# Fitting a helical minibinder to a SnoaL-like protein

The site on this SnoaL-like domain-containing protein from Dokdonia posed a mixed chemical problem. Its helices, strands and loops presented aromatic and aliphatic side chains among amides, hydroxyls and charges. A binder had to cover the nonpolar surface without crowding it or depriving nearby polar groups of partners.

Target sequence: MSNVDKQKLEVIKSYMTAYNSFDVEGMLKNLSPNVTFKNSTNEVVDLVTNGIDEFKAQAEKATSYFSNREQKIINTIQENGIITIDIDYTGTLAIDLPNGLKEGTILEMQGKSIFRFVGLQIIEINDFS

Starting binder sequence: MLEELRRAVRRVEESDAGPADIIETVTELFRQTDESGLSPEDKARLKGRLNVVLMHALRVFMN

Computed backbone of the complex, before any changes:
Amino acid sequence: MSNVDKQKLEVIKSYMTAYNSFDVEGMLKNLSPNVTFKNSTNEVVDLVTNGIDEFKAQAEKATSYFSNREQKIINTIQENGIITIDIDYTGTLAIDLPNGLKEGTILEMQGKSIFRFVGLQIIEINDFS
Amino acid sequence: MLEELRRAVRRVEESDAGPADIIETVTELFRQTDESGLSPEDKARLKGRLNVVLMHALRVFMN
């Protein structure tokens, strides 16, 4: 793994640490102002944000639903300046939901995140679950 | 009442709104369904569809 590839991985680890600690500003630290984010569930794109301001607003809204959360890196693949990460997600609900799930319920899922860089700035994040 | 609720559920299922807006809409539709005079069977069907939408929106926030 090249030195630049190691630095990109450290950027992603910093982002994950910020996510896990509810540190939205830390999540933004290494994002391009023009970053794009896409989320796909079951191969259907269900959220797109364009630019760092939209990303920030989405990230801030996400913090209100959970009292604890973790993205845990399970596997990493680096190809052509793209880093693909297999992730275990957990989150503890901070609120009751209308479907009967209660505050304190632990939710788990598995997913994949694909990061694209220009230099050491993240310009694209694609999440799949 | 049933057709109005069915249309509202279909709209949120097909919505491109953000996940927070979807959760708010689904929460209100759960309330409207519970307060309706519909049969328990019709309520269960509508709530089942709403639950799928709710859990998808919540998973977006976990990413």
């Amino acid at each position: 793994m090249s030195n630049v590839d190691k630095q990109k991985l450290e950027v992603i680890k910093s982002y994950m640490t910020a996510y896990n600690s509810f540190d939205v500003e830390g999540m933004l630290k290494n994002l391009s102002p023009n970053v794009t984010f896409k989320n796909s569930t079951n191969e259907v794109v269900d959220l797109v944000t364009n630019g760092i301001d939209e990303f920030k607003a989405q990230a801030e809204k996400a913090t209100s639903y959970f009292s604890n959360r973790e993205q845990k890196i399970i596997n990493t693949i680096q190809e052509n300046g793209i880093i693909t990460i297999d992730i275990d997600y957990t989150g503890t609900l901070a609120i009751d939901l209308p479907n009967g799930l209660k505050e304190g319920t632990i939710l788990e899922m598995q997913g994949k995140s694909i990061f694209r860089f220009v230099g050491l700035q993240i310009i694209e994040i694609n999440d799949f679950s | 009442m049933l057709e109005e609720l069915r249309r509202a559920v279909r709209r949120v299922e097909e919505s491109d709104a953000g996940p927070a807006d979807i959760i708010e809409t689904v929460t209100e539709l759960f309330r409207q369904t519970d307060e309706s005079g519909l049969s328990p069977e019709d309520k269960a069907r509508l709530k089942g569809r709403l639950n799928v939408v709710l859990m998808h929106a919540l998973r977006v926030f976990m990413n």

All structures and binding outcomes described here came from computation, and none was measured.

The 63-residue binder met the target mainly through its third helix and C-terminus, with support from its second helix. Each candidate was made from, and compared with, the best design so far, called the parent. Mutations always refer to the binder.

## Ile23→Glu, Phe30→Arg and Phe61→Ile

Introducing Ile23→Glu, Phe30→Arg and Phe61→Ile greatly decreased predicted affinity. In the parent's second helix, Ile23 rested on target Tyr65 and Phe30 on target Pro98 and Asn99. Phe61, in the third helix, lay against target Gln58, Lys61, Ala62 and Tyr65. The candidate could not be placed reliably on the target. Putting charges at two nonpolar contacts may have been costly, but no single mutation could be blamed.

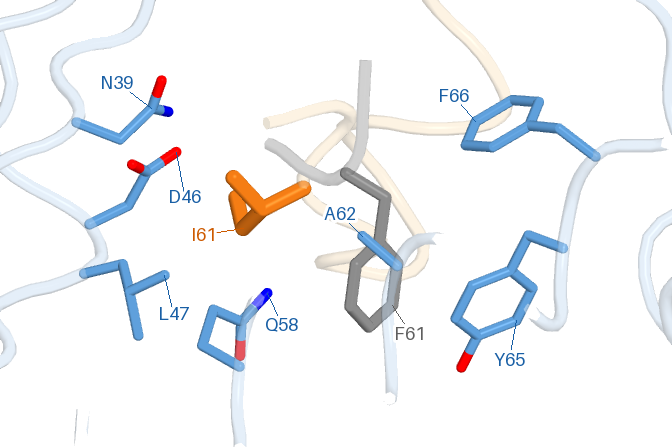
Phe61→Ile near target Gln58, Ala62, Tyr65 and Phe66, with the old side chain gray, the new one orange and target residues blue. Only one of the repeated predictions is pictured each time, with dashes for its possible hydrogen bonds; the text follows the consensus of the predictions, so the two can differ.

## Asn51→Ser, Arg59→His and Met62→Tyr

As a result of Asn51→Ser, Arg59→His and Met62→Tyr, all in the third helix, predicted affinity fell sharply. Asn51 had hydrogen-bonded to target Asn99, and Arg59 had leaned on target Met109. Met62 had nestled among target Phe66, Tyr89, Thr90, Leu107 and Met109, its backbone hydrogen-bonded to target Tyr19. A rigid ring might have fitted poorly in such close surroundings, although no dependable model of the complex emerged to show it.

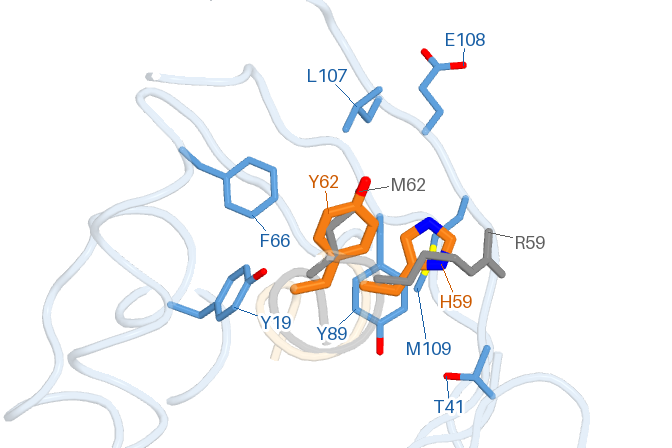
Met62→Tyr and Arg59→His, with target Tyr19, Phe66, Tyr89, Leu107 and Met109.

## Asp34→Asn, His56→Arg and Asn63→Gln

The variant carrying Asp34→Asn, His56→Arg and Asn63→Gln gained predicted affinity relative to the parent. Position 34, in the second helix, had no persistent target contact in either form. In the third helix, His56 had touched only target Thr41, whereas Arg56 also reached Val44 and formed a salt bridge with Asp46.

At the C-terminus, Gln63 kept the hydrogen bond to target Asn39 and the backbone bond to Gln71. The longer amide traded a hydrogen bond with target Tyr89 for one with Ser129 and added contact with Met109. Greater reach at either position could have helped. All three mutations passed into the new parent.

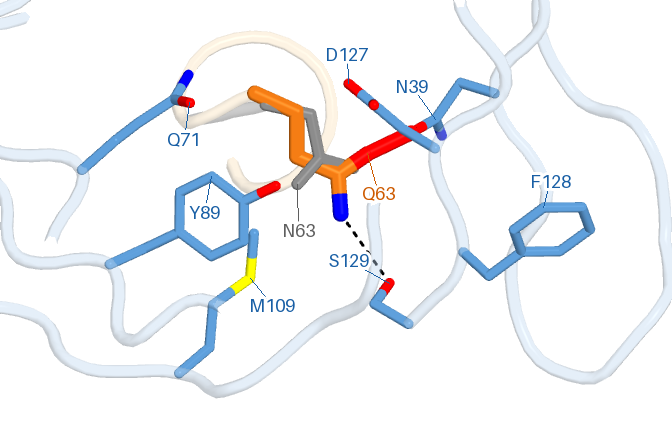
Asn63→Gln, with target Asn39, Gln71, Tyr89, Met109, Asp127 and Ser129.

## Met55→Gln and Met62→Ser

Introducing Met55→Gln and Met62→Ser lowered predicted affinity by a wide margin. Met55, in the third helix, had covered target Leu101 and Leu107, while the polar Gln55 only grazed Asn99 and Leu101. Ser62 retained just target Tyr89 and Met109 from the methionine's neighbors, and the backbone bond to Tyr19 disappeared, as did the salt bridge from binder Arg56. Lost nonpolar burial probably outweighed the contacts gained elsewhere.

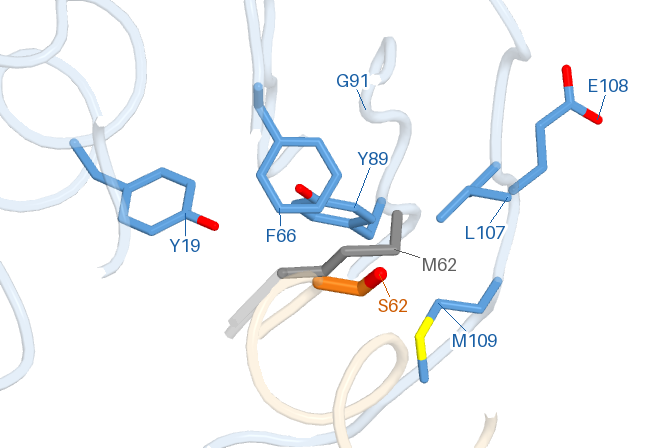
Met62→Ser, with target Tyr19, Phe66, Tyr89, Leu107 and Met109.

## Phe30→Ser, Met55→Val and Arg56→Met

With Phe30→Ser, Met55→Val and Arg56→Met, computed affinity dropped steeply. Ser30 scarcely met target Pro98, which the phenyl ring had covered along with Asn99. Val55, nonpolar but short, no longer reached target Leu101 or Leu107. Met56 kept target Thr41 but lost Val44 and, being uncharged, the salt bridge to Asp46. Three contacts thinned at once, so their costs could not be separated.

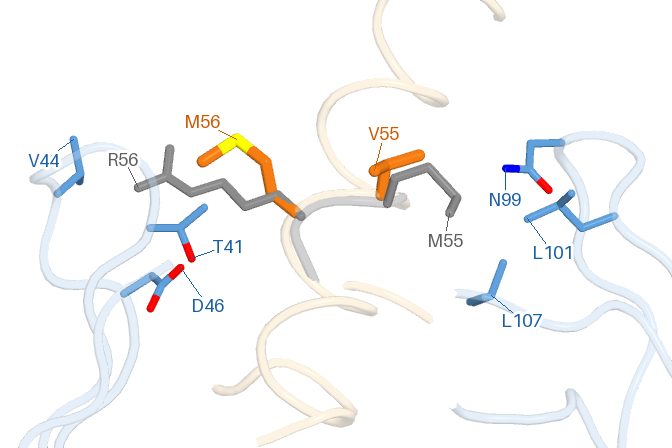
Arg56→Met and Met55→Val, with target Thr41, Val44, Asp46, Leu101 and Leu107.

## Asn51→Asp

The Asn51→Asp variant roughly matched the parent in predicted affinity. Both side chains hydrogen-bonded to target Asn99. They are similar in shape and each has an oxygen able to accept a hydrogen bond, which may explain why the added charge mattered little. The parent kept Asn51.

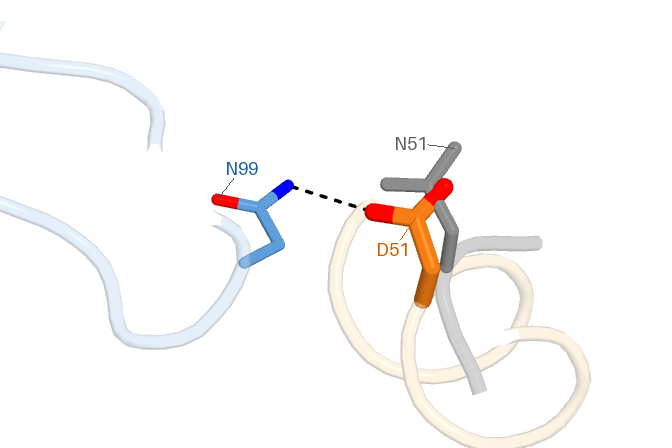
Asn51→Asp beside target Asn99.

## Val60→Ala

Introducing Val60→Ala left predicted affinity essentially unchanged. Val60, in the third helix, had rested against target Asn39 and Leu47, whereas alanine merely brushed Asn39 and Asp46. The valine's packing apparently contributed little, or was offset by alanine's greater preference for helices. Val60 stayed.

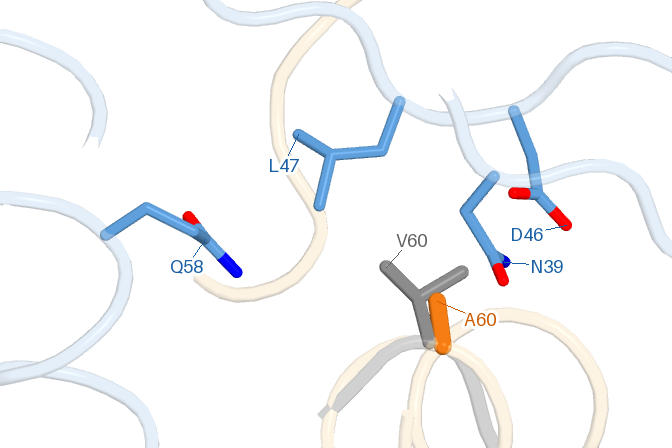
Val60→Ala, with target Asn39, Asp46, Leu47 and Gln58.

## Phe30→Asn and Arg59→Met

As a result of Phe30→Asn and Arg59→Met, predicted affinity decreased. Asn30 still touched target Pro98 but lost Asn99, while Met59 lay on target Met109 as arginine had. Aromatic rings pack well against proline, so the smaller, polar residue at position 30 was a plausible cause, though it was not tested alone. The parent was retained.

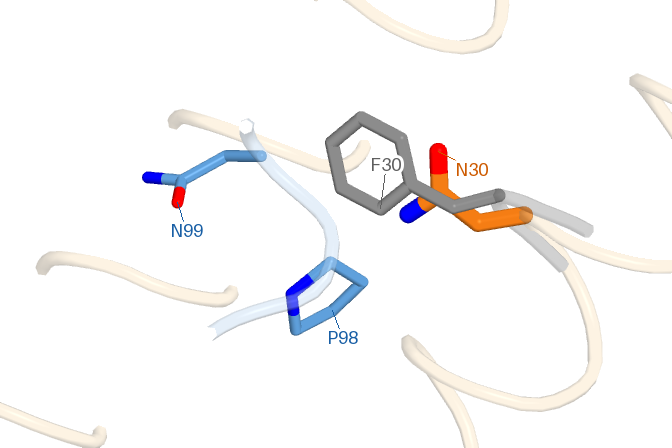
Phe30→Asn beside target Pro98 and Asn99.

## Met62→Tyr

The variant with Met62→Tyr alone had lower predicted affinity than the parent. Tyrosine preserved the backbone bond to target Tyr19 and most of the methionine's contacts, losing Thr90. The disturbance spread, however: binder Met55 and Leu58 both parted from target Leu107, and Leu58 also left Leu93. The bulky ring seemed to hold the neighboring helix turns away from a surface that flexible methionine let them reach. Met62 remained.

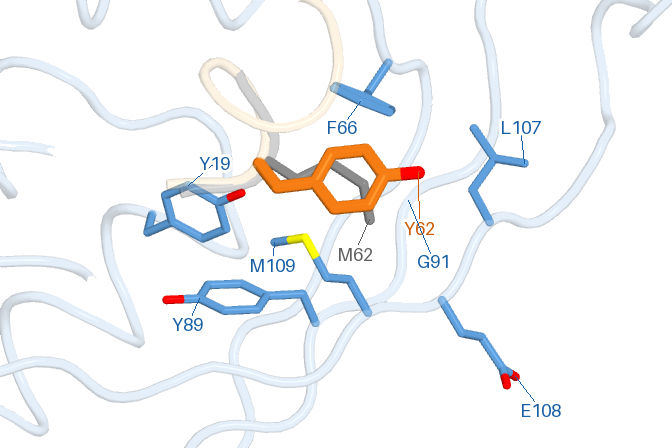
Met62→Tyr, with target Tyr19, Phe66, Tyr89, Leu107 and Met109.

## Phe61→Val

Introducing Phe61→Val increased the binder's predicted affinity. Valine gave up target Gln58 and Lys61, kept Ala62 and Tyr65, and gained Phe66. Binder Pro19 now met target Leu47 and Gln58, and binder Ala20 met target Lys61. In exchange, binder Met55 lost target Leu107, and binder Leu58 lost target Tyr65 and Phe66.

Removing the ring may have let the second helix settle closer to the target. The similar isoleucine had appeared here earlier, but only alongside two new charges, so that result said little about this position. Val61 was carried forward.

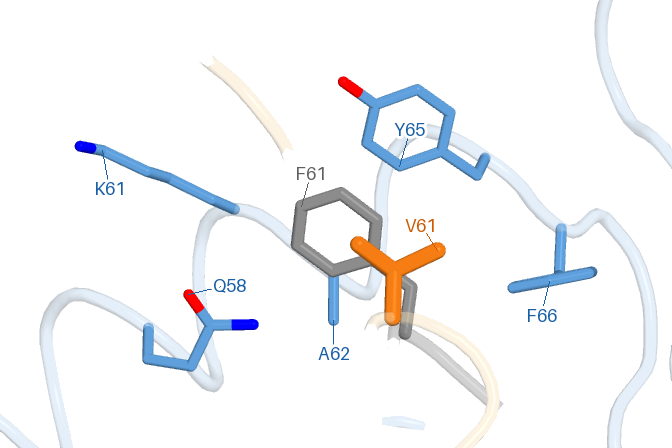
Phe61→Val, with target Gln58, Lys61, Ala62, Tyr65 and Phe66.

## Leu58→Met and Arg59→Tyr

With Leu58→Met and Arg59→Tyr, predicted affinity rose. Leu58 had contacted target Leu93, Leu97 and Leu107. The unbranched Met58 gave up Leu93 but spanned from the other leucines to target Tyr65 and Phe66, and binder Met55 regained Leu107. Tyr59 replaced arginine against target Met109. Methionine and aromatic rings often associate favorably, and both mutations created such pairings, so either might have contributed. This candidate became the parent.

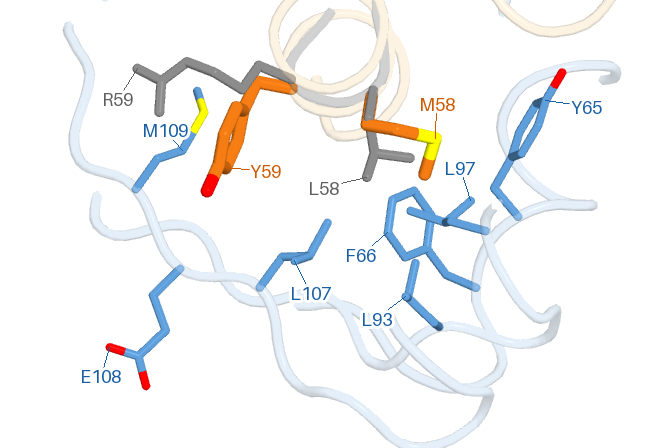
Leu58→Met and Arg59→Tyr, with target Tyr65, Phe66, Leu93, Leu97, Leu107 and Met109.

## Met55→Trp

The Met55→Trp variant fell below the parent in modelled affinity. Tryptophan touched the same target residues, Leu101 and Leu107, but binder Met58 lost its hold on Leu107. A regained hydrogen bond from binder Gln63 to target Ser129 did not compensate. The indole may have crowded a neighbor while reaching no new partner, and Met55 was kept.

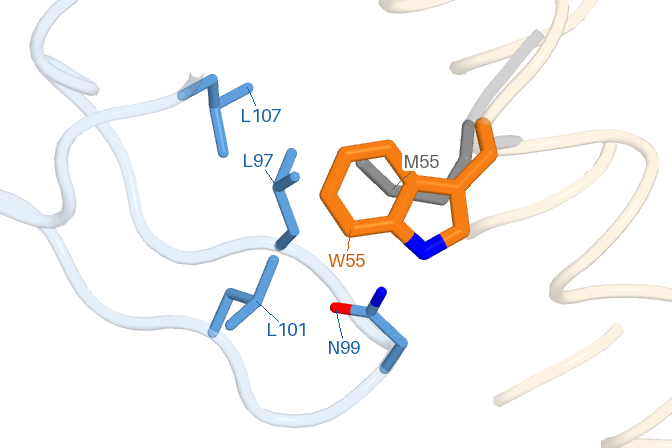
Met55→Trp, with target Leu97, Asn99, Leu101 and Leu107.

## Phe30→Asn and Met58→Phe

Introducing Phe30→Asn and Met58→Phe reduced predicted affinity severely. Asn30 lost target Asn99, although it stayed against Pro98 and hydrogen-bonded to its backbone. Phe58 kept all the methionine's partners and added target Leu93. Elsewhere, binder Pro19 left target Gln58 and binder Met62 left target Glu108. These modest shifts did not explain so large a decline, and neither mutation was isolated.

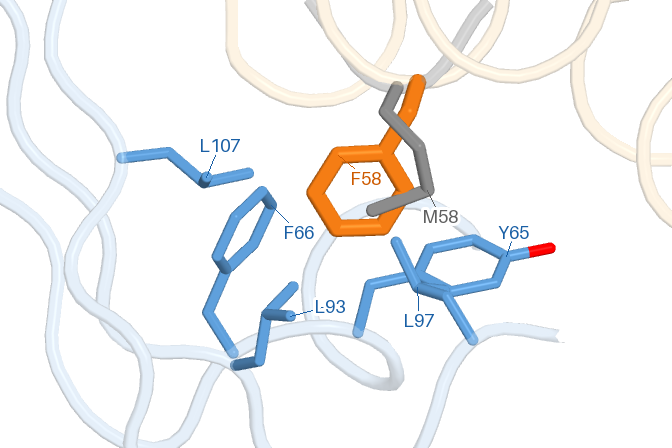
Met58→Phe, with target Tyr65, Phe66, Leu93, Leu97 and Leu107.

## Asn51→Tyr, Val60→Arg and Val61→Leu

As a result of Asn51→Tyr, Val60→Arg and Val61→Leu, computed affinity decreased greatly. Tyr51 lay against target Asn99 without the former hydrogen bond. Arg60 left target Leu47 for Asp46, hydrogen-bonding to its backbone, and Leu61 touched the same residues as valine. Every replacement was larger, so crowding was possible, but so was a penalty for the lost bond to Asn99.

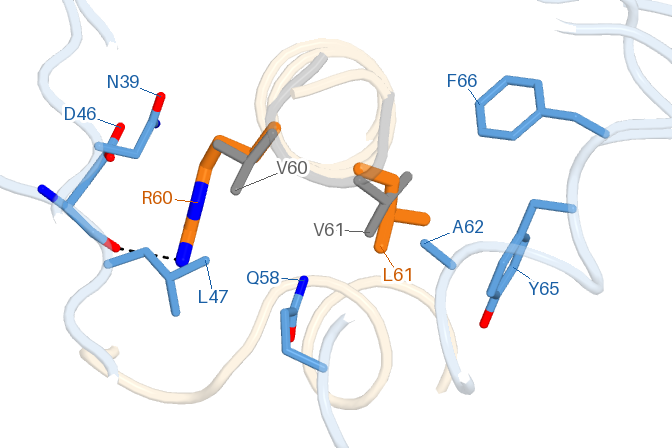
Val61→Leu and Val60→Arg, with target Asp46, Leu47, Ala62, Tyr65 and Phe66.

## Leu54→Phe

The Leu54→Phe variant was predicted to bind far more weakly than the parent. Leu54, in the third helix, had rested on target Pro98 and Asn99, and phenylalanine added Leu97. One turn along, however, binder Met58 lost target Phe66 and Leu107, while binder Pro19 lost target Gln58. The ring probably acted as a wedge, gaining contact with the loop at the expense of the central packing. Leu54 stayed.

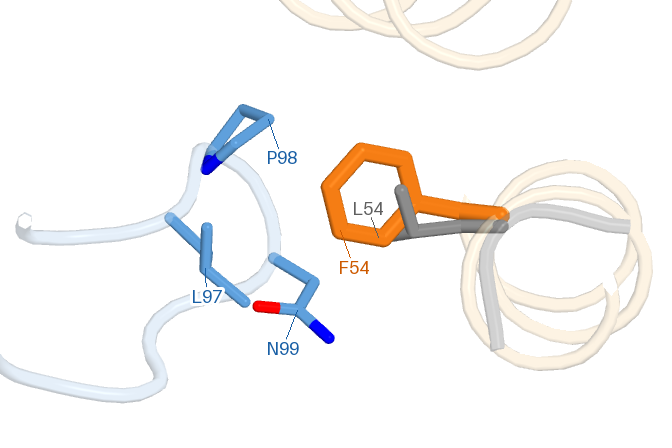
Leu54→Phe beside target Leu97, Pro98 and Asn99.

## Arg56→Gln

Introducing Arg56→Gln made little difference to predicted affinity. In this parent, Arg56 only skimmed target Thr41 and Asp46, and glutamine made no lasting contact. The salt bridge modelled earlier was already absent, so there was apparently little to lose. The parent was retained.

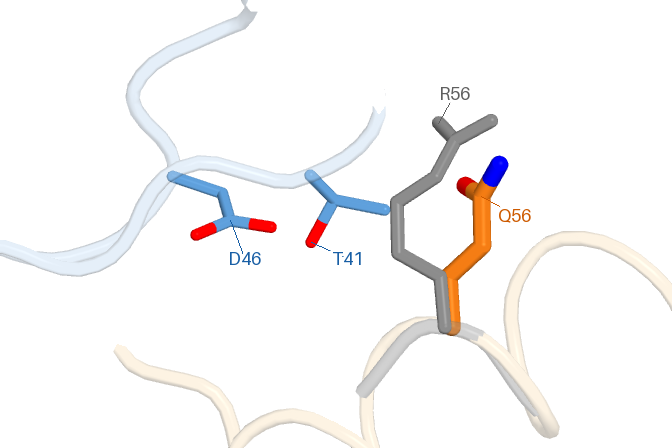
Arg56→Gln near target Thr41 and Asp46.

## The final design

The best design was the candidate that introduced Leu58→Met and Arg59→Tyr, having inherited Asp34→Asn, His56→Arg, Phe61→Val and Asn63→Gln. Its interface was modelled with confidence, and its predicted affinity was far above that of the starting binder.

Final binder sequence: MLEELRRAVRRVEESDAGPADIIETVTELFRQTNESGLSPEDKARLKGRLNVVLMRAMYVVMQ

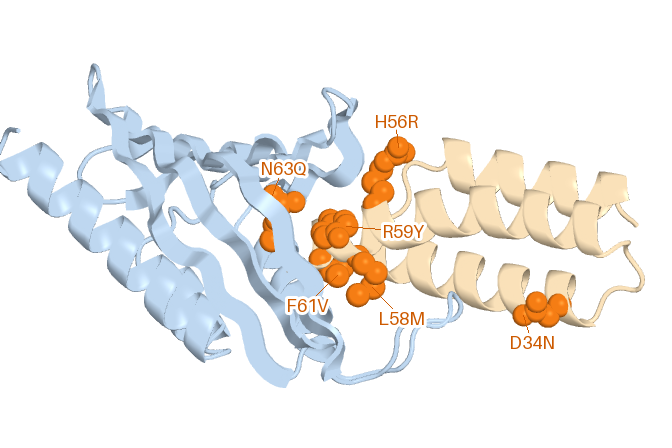
The whole final complex, with the target pale blue, the binder pale orange and side chains that differ from the start as orange spheres.

## What this target asked of a binder

The predictions favored a closely fitted nonpolar face on the binder's third helix. Flexible methionines at positions 55, 58 and 62 covered the surface formed by target Tyr65, Phe66, Tyr89, Leu101, Leu107 and Met109. Around them, the preferred residues were leucine at 54, compact valine at 61 and, in combination with Met58, tyrosine at 59. On the second helix, the models favored keeping Ile23 against target Tyr65 and Phe30 against target Pro98, although neither was changed alone.

Polar contacts flanked this face. Asparagine or aspartate at binder position 51 engaged target Asn99, and binder Gln63 bonded to target Asn39 and Gln71. Positions 56 and 60 looked less demanding, tolerating glutamine and alanine respectively.

The predictions argued against aromatic bulk at binder positions 54, 55, 61 and 62. Less decisively, because the mutations came in groups, they also disfavored small or polar replacements at 30, 55 and 62. They favored side chains that filled the available space while leaving their neighbors in contact with the target.